# Mutations in a minibinder against a YdhG-like protein

The target was a YdhG-like domain-containing protein from the Patescibacteria group.

Target sequence: MKTYKDINEYIKAIPKEFSPKVKEMREISKKLVPRGVESIKYGMPTIELNGKNFIHFASMKGHLGFYPAPSGIKAVEEELKKKGISFSKGCIRFPYDKPLPVPLITKVIKFRLKEEKSK

Starting binder sequence: QEELIQQIKDIISQIKLAIQIFIDMIENGDEFDAEIFKEFMEELKKLIKKLKKKVKKLKKKKKKQ

Folding the sequences together gives this model.
């Protein structure tokens, strides 16, 4: 298993069929979290905010994994169930063969941003 | 005192987040190697050290009250 210097190196190393969704998630994150700092943690593209890990995302074998923290997932849990989007307590699993649900991702990230602001 | 309590809560939240990511990776059947596991354990050790330091400061302030 590999570690990477940065997200650019990560994207170059993954299979090309998976890179478009990682790039898309990265662009969504940059737009919504302009003060976020990019890094690699646990082998995954990571956005840090206020010196803390804020969100992670990574190409997995069967899906794009999105790790927005359990509170972010709980905030949209009913919509995930209604749309049949697979998730666990800390991970939302986006299939490669479907478009990313940008409005849902936006809701999750905005919820997490609001949590950080109230600290 | 309230700022210190909030700092303690933030550290606990970071610890919970790290542990949950690891649980989710296992549940997803995602591969990870000894190097990633070592990075995870080092992150936890750093957070636990921070937490111990903050709790010690809180105990000192409570004794002065």

All structures and binding outcomes here were computed, and none was measured in an experiment.

1. The first mutant had serine in place of Asp10, in the binder's first helix, which tended to leave predicted binding alone. The aspartate had only grazed target Lys52 and Lys119, whereas the serine formed a hydrogen bond with Lys52. Trading a loose charge attraction for a small polar contact seemed to be an even exchange. The starting design remained the running best.

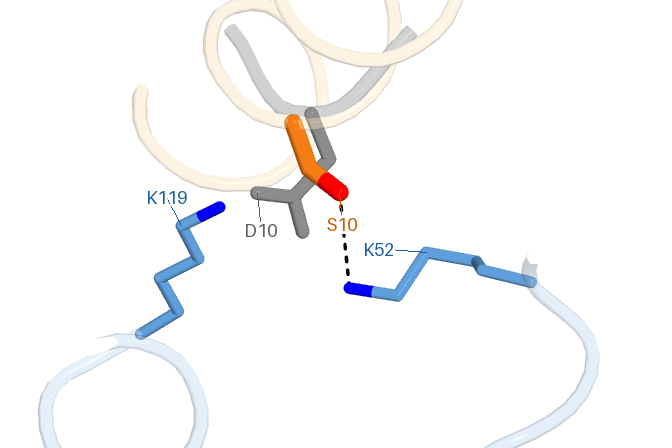
Serine (orange) in place of binder Asp10 (gray), with target Lys52 and Lys119 in blue. Dashes in these pictures mark polar contacts in a single prediction; a bond that most other predictions lack is treated as absent in the text.

2. Aspartate in place of Glu35, in the second helix, rendered the binder no more or less sticky toward the target in the prediction. The glutamate had brushed target Met1 and Thr3, and the aspartate lay just as loosely by Met1 and Lys2. With the charge kept, there was probably little to lose by shortening the side chain. The mutation was not retained.

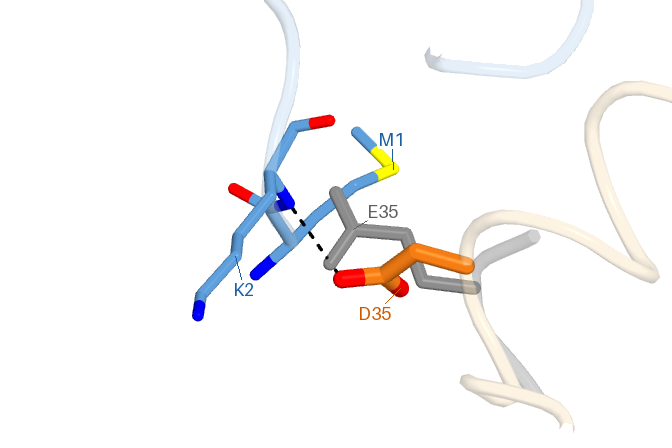
Aspartate in place of binder Glu35 near target Met1 and Lys2, with the old binder laid onto the new pose.

3. Carrying aspartate in place of Glu39, in the binder's second helix, the modelled complex appeared as stable as the running best. Both acids rested against target Tyr42 and hydrogen-bonded to its backbone, so the shorter one apparently reached far enough. The starting design stayed.

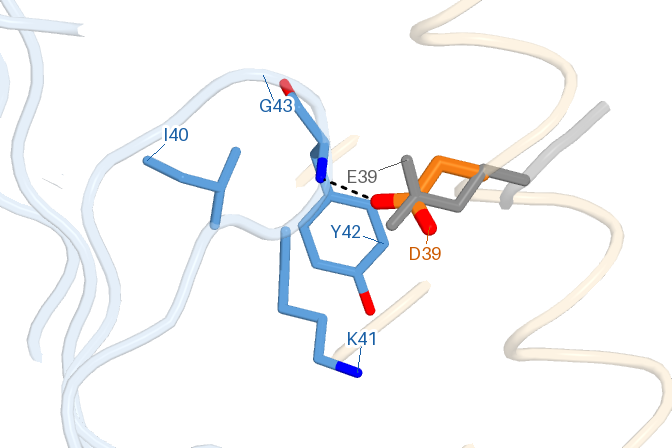
Aspartate in place of binder Glu39, with target Ile40, Lys41, Tyr42 and Gly43.

4. Next came tyrosine in place of Gln20, in the binder's first helix, which greatly improved predicted binding. Both residues lay against target Pro70 and Lys89, but a flat aromatic ring plausibly covered the proline ring and the lysine's hydrocarbon stem better than a flexible amide. The surroundings also shifted. Binder Leu17 gained contact with target Asn53 and His56, while binder Asp10 came near the like-charged target Glu116. Binder Asp24 lost its packing and hydrogen bond with target Gly90, and binder Asn28 lost its hydrogen bond to target Arg93. This mutant became the running best, and Tyr20 was carried forward.

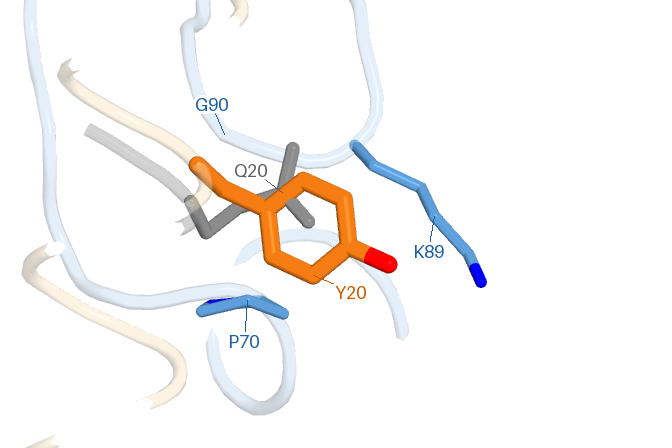
Tyrosine in place of binder Gln20, with target Pro70, Lys89 and Gly90.

5. Leucine in place of Ile36, in the second helix, was predicted to make the binder less sticky toward the target. Isoleucine had touched both target Met1 and Tyr42, but leucine held only Tyr42. Binder Glu39 also lost contact with target Lys41, although binder Gln14 gained a hydrogen bond to the backbone of target Asn53. Since leucine and isoleucine match in size, the placement of the branch probably mattered. Ile36 was kept.

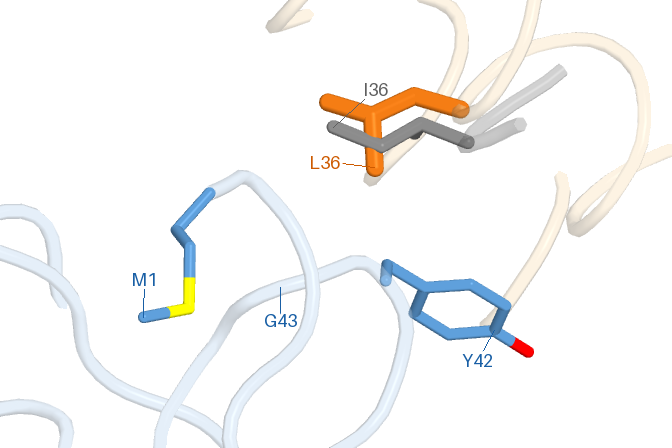
Leucine in place of binder Ile36, beside target Met1, Tyr42 and Gly43.

6. With isoleucine in place of Leu17, in the binder's first helix, the computed complex appeared less stable than the running best. Leucine had reached target Asn53, His56 and Ala69, while isoleucine met only Ala69. Branching closer to the backbone seemed to leave part of this patch uncovered. Binder Gln14 bonded to the backbone of target Asn53 and binder Asp10 no longer sat near target Glu116, but these changes did not compensate. The mutation was dropped.

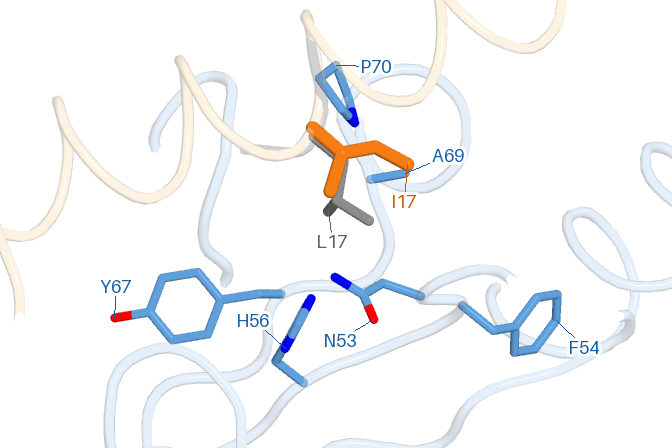
Isoleucine in place of binder Leu17, among target residues including Asn53, His56 and Ala69.

7. Glutamate in place of Lys16, in the binder's first helix, tended to worsen predicted binding. The lysine had leaned on target Pro70, and the glutamate found no lasting partner. Among other shifts, binder Glu39 lost contact with target Lys41 and binder Asn28 gained contact with target His63. Lysine's long stem may have helped cover the proline, though that effect could not be separated from the charge reversal. Lys16 stayed.

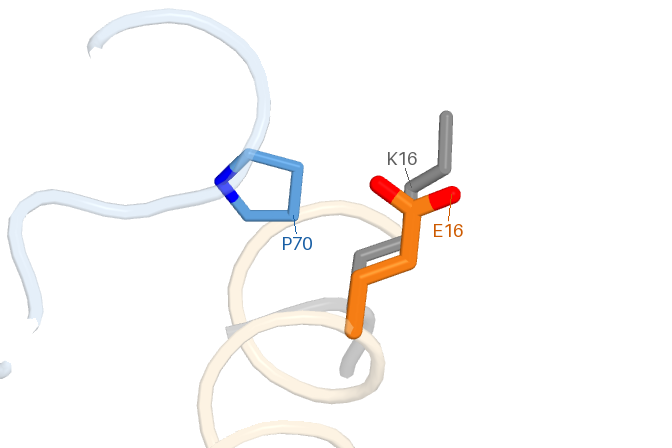
Glutamate in place of binder Lys16, with target Pro70.

8. Tyrosine in place of Gln6, early in the first helix, left the binder's expected grip on the target about the same. Glutamine had only skimmed target Lys119, and tyrosine made no consistent contact, although binder Ile36 picked up target Lys2. The ring apparently lay too far from the interface to contribute, and it was not carried forward.

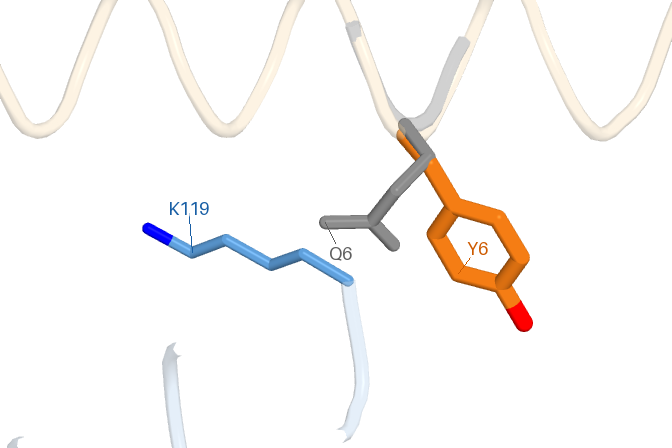
Tyrosine in place of binder Gln6, with target Lys119.

9. Carrying tryptophan in place of Asn28, at the end of the binder's first helix, the predicted complex appeared less stable than the running best. Asparagine had made glancing contact with target His63, Tyr67 and Arg93, whereas tryptophan pressed against Met60, His63 and Arg93. The fuller local packing did not explain the decline. The large ring may have disturbed the fit elsewhere, since binder Glu39 lost contact with target Lys41. Asn28 was retained.

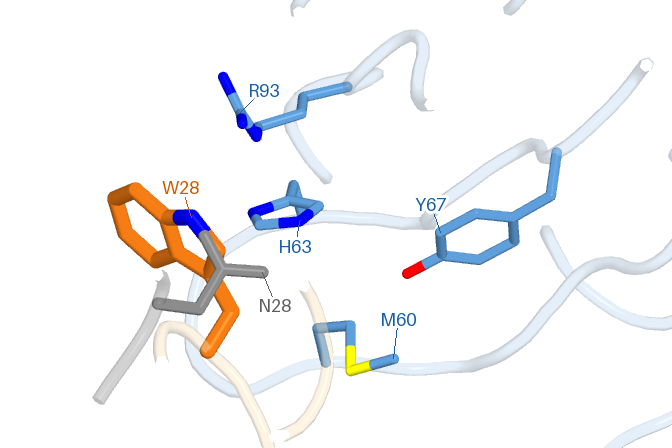
Tryptophan in place of binder Asn28, with target Met60, His63, Tyr67 and Arg93.

10. The next mutant had tryptophan in place of Asp33, in the loop between the binder's helices, which sharply worsened predicted binding. The aspartate had made only faint contact with target Met1. The mutant could not be placed reliably on the target, so its contacts offered no explanation. One possibility was that a bulky ring upset the turn into the second helix. The mutation was discarded.

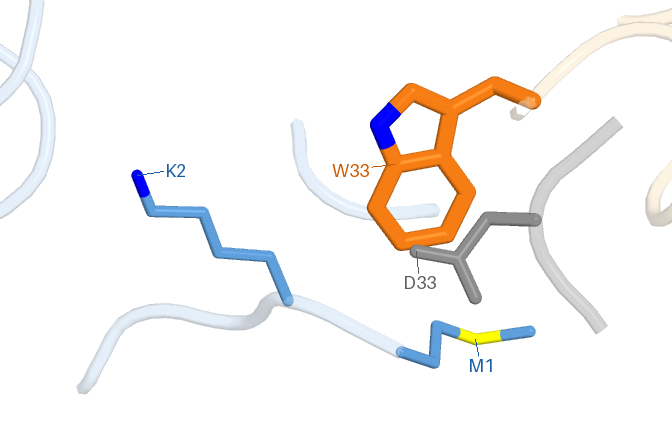
Tryptophan in place of binder Asp33, with target Met1 and Lys2.

11. Aspartate in place of Glu43, in the second helix, made the modelled binder neither more nor less sticky. Glutamate had sat loosely by target Tyr42 and Asn53, while aspartate settled against Tyr42 and hydrogen-bonded to it. The new bond may only have repaid the cost of removing water from a charged group. The running best was unchanged.

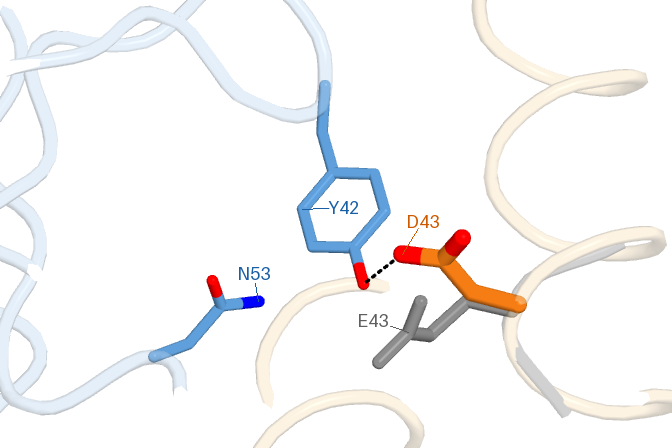
Aspartate in place of binder Glu43, beside target Tyr42 and Asn53.

12. With tyrosine in place of Asp10, in the binder's first helix, the computed complex appeared far less stable. In the running best, the aspartate formed salt bridges with target Lys52 and Lys119, despite the nearby Glu116. Tyrosine touched these same residues but could not pair with their charges, and binder Gln14 lost contact with target Lys52. Serine had been tolerated here in the starting design, where the salt bridges had not formed, so added bulk, lost charge or both could have been responsible. Asp10 stayed.

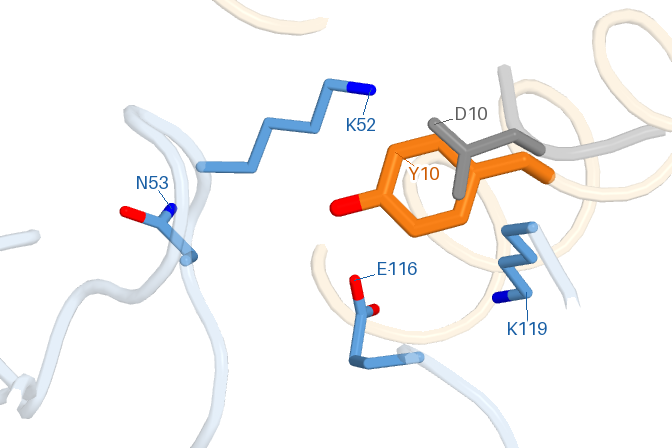
Tyrosine in place of binder Asp10, with target Lys52, Asn53, Glu116 and Lys119.

13. Serine in place of Asp33, in the binder's loop, tended to leave predicted binding alone. Like the aspartate, it only brushed target Met1, while binder Gln14 gained a hydrogen bond to the backbone of target Asn53. Set beside the tryptophan result, this suggested that the loop suited a small polar residue and did not need the charge. The mutation was not adopted.

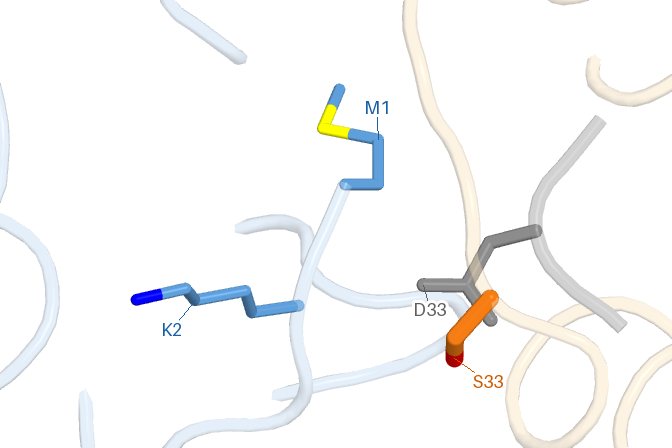
Serine in place of binder Asp33, near target Met1 and Lys2.

14. Tryptophan in place of Glu35, in the second helix, left the binder about as sticky as the running best in the prediction. Glutamate had rested on target Met1, and tryptophan extended that contact to Thr3. Binder Asn28 also regained its hydrogen bond to target Arg93. As neither a short acid nor a large ring had made a difference, this position seemed to contribute little. Glu35 remained.

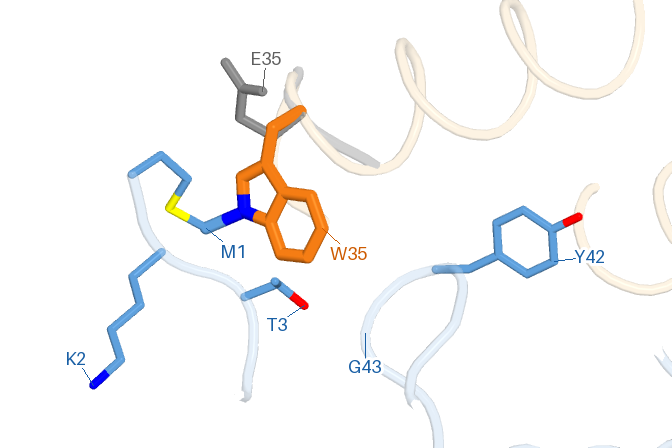
Tryptophan in place of binder Glu35, with target residues including Met1, Thr3 and Tyr42.

15. Carrying glycine in place of Asp24, in the binder's first helix, the modelled complex appeared less stable than the running best. The aspartate had nestled against target Tyr67 and Cys91, with a hydrogen bond to Tyr67 and a salt bridge to Arg93. Glycine kept none of this, and a hydrogen bond from binder Asn28 to target Arg93 did not make up for it. The lost polar network was the likely cause, perhaps compounded by glycine's tendency to loosen helices. Asp24 was kept.

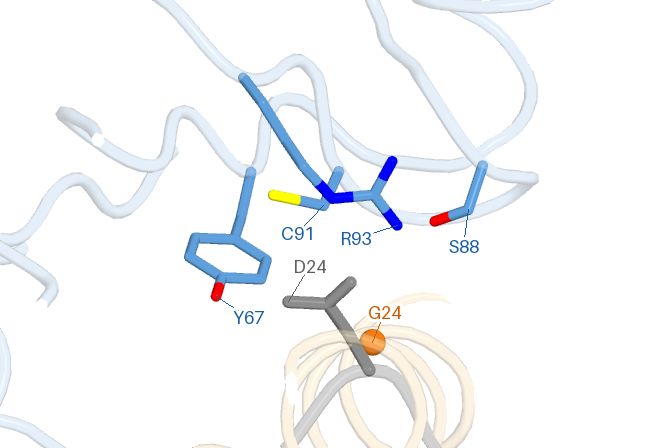
Glycine in place of binder Asp24, with target Tyr67, Ser88, Cys91 and Arg93.

16. Then came lysine in place of Tyr20, in the binder's first helix, which made predicted binding much worse. Tyrosine had covered target Pro70 and Lys89, but the mutant yielded no trustworthy arrangement from which to read contacts. Removing the ring and bringing a positive charge toward target Lys89 were both plausible penalties. Tyr20 stayed.

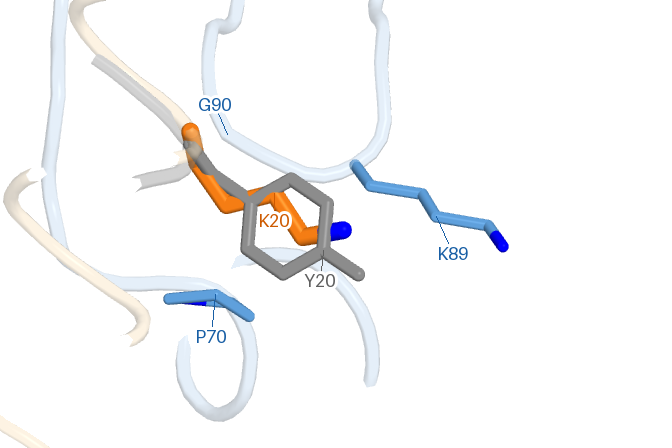
Lysine in place of binder Tyr20, with target Pro70, Lys89 and Gly90.

17. Methionine in place of Glu27, late in the first helix, was predicted to render the binder no more or less sticky. Neither side chain stayed in touch with the target, so the added hydrophobic surface presumably had nothing to bury itself against. The running best stood.

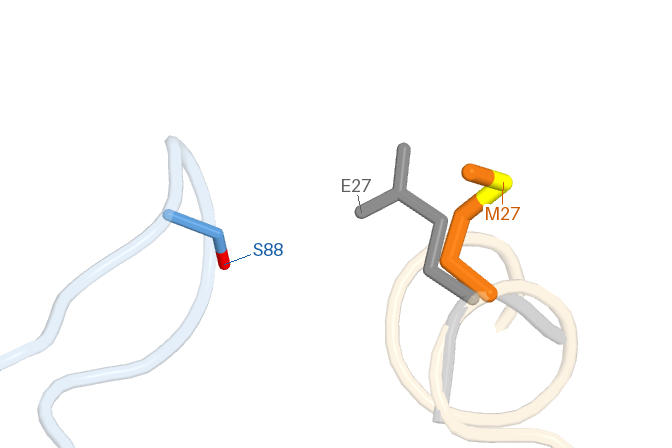
Methionine in place of binder Glu27, with target Ser88.

18. With aspartate in place of Tyr20, in the binder's first helix, the computed complex appeared far less stable than the running best. Tyrosine's packing against target Pro70 and Lys89 gave way to slight contact with Pro70 and Gly90. An acid might have been expected to suit the neighbouring lysine, yet both charges had now fared badly here, and glutamine had also trailed tyrosine. This pointed to broad ring packing as the useful property. The mutation was discarded.

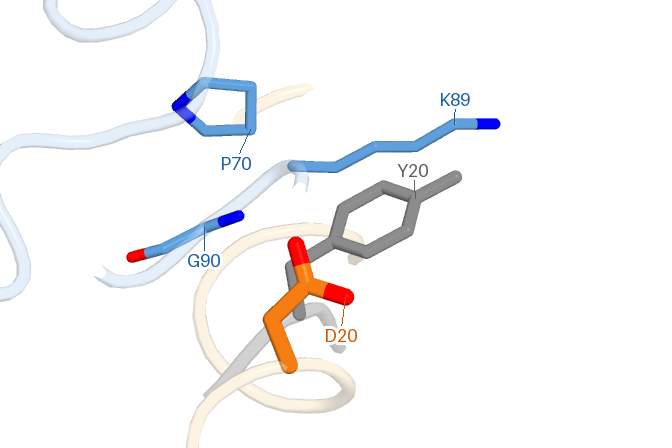
Aspartate in place of binder Tyr20, with target Pro70, Lys89 and Gly90.

19. Phenylalanine in place of Leu17, in the binder's first helix, tended to improve predicted binding. It kept leucine's contacts with target Asn53, His56 and Ala69 and added Phe54, Tyr67, Pro68 and Pro70. Elsewhere, the backbones of binder Asp33 and target Met1 formed a hydrogen bond, and binder Ile36 met target Lys2. The larger ring seemed to fill a patch rich in aromatic and proline rings that leucine had covered partly and isoleucine less still. This mutant became the running best.

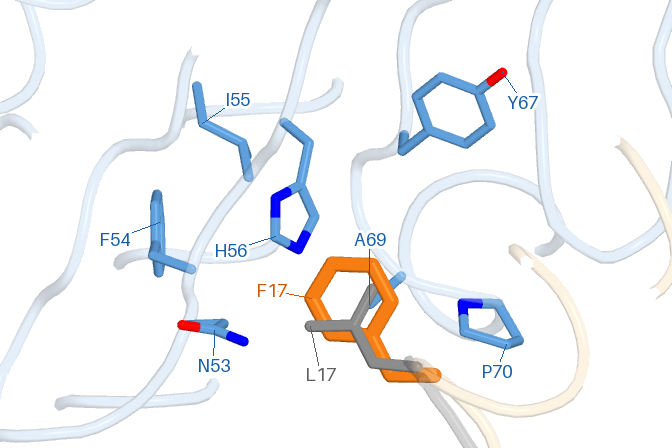
Phenylalanine in place of binder Leu17, among target residues including Asn53, Phe54, His56, Tyr67, Ala69 and Pro70.

The best design overall carried phenylalanine in place of Leu17 and tyrosine in place of Gln20. Its predicted binding was far better than that of the starting design, and its interface was modelled with confidence.

Final binder sequence: QEELIQQIKDIISQIKFAIYIFIDMIENGDEFDAEIFKEFMEELKKLIKKLKKKVKKLKKKKKKQ

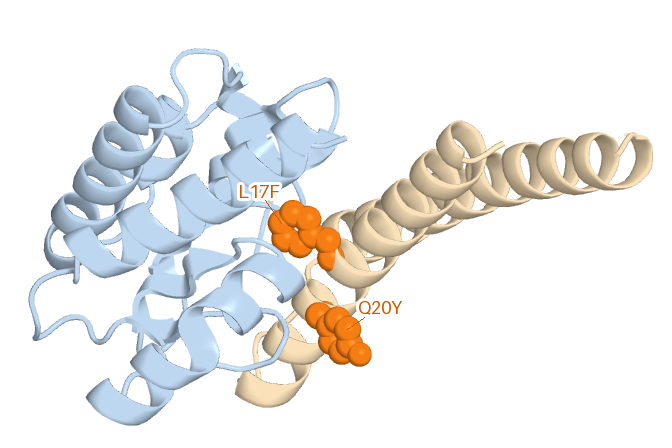
The whole final complex, with the target in pale blue, the binder in pale orange, and binder Phe17 and Tyr20 as orange spheres.

Against this target, the predictions favored aromatic side chains a turn apart on the binder's first helix: phenylalanine at 17, spread over target Asn53, Phe54, His56 and Tyr67 through Pro70, and tyrosine at 20, against target Pro70 and Lys89. They also favored keeping the flanking acids, with binder Asp10 paired to target Lys52 and Lys119, and binder Asp24 bonded to target Tyr67, Ser88 and Arg93. Lysine was preferred to glutamate at binder position 16, and isoleucine to leucine at 36, beside target Met1 and Tyr42. Binder Ile21, Met25 and Phe40 supplied further nonpolar contact in the area of target Tyr42 and Met44, though they were never varied.

The predictions disfavored lysine or aspartate at binder position 20, isoleucine at 17, glycine at 24, and bulky rings at 10, 28 or 33. The mutations tried at 6, 27 and 35 made little difference, as did shorter acids at 39 and 43. An extra contact or hydrogen bond was often not enough, and predicted binding rose only where an aromatic ring replaced a residue already seated against the target surface around Ala69 and Pro70.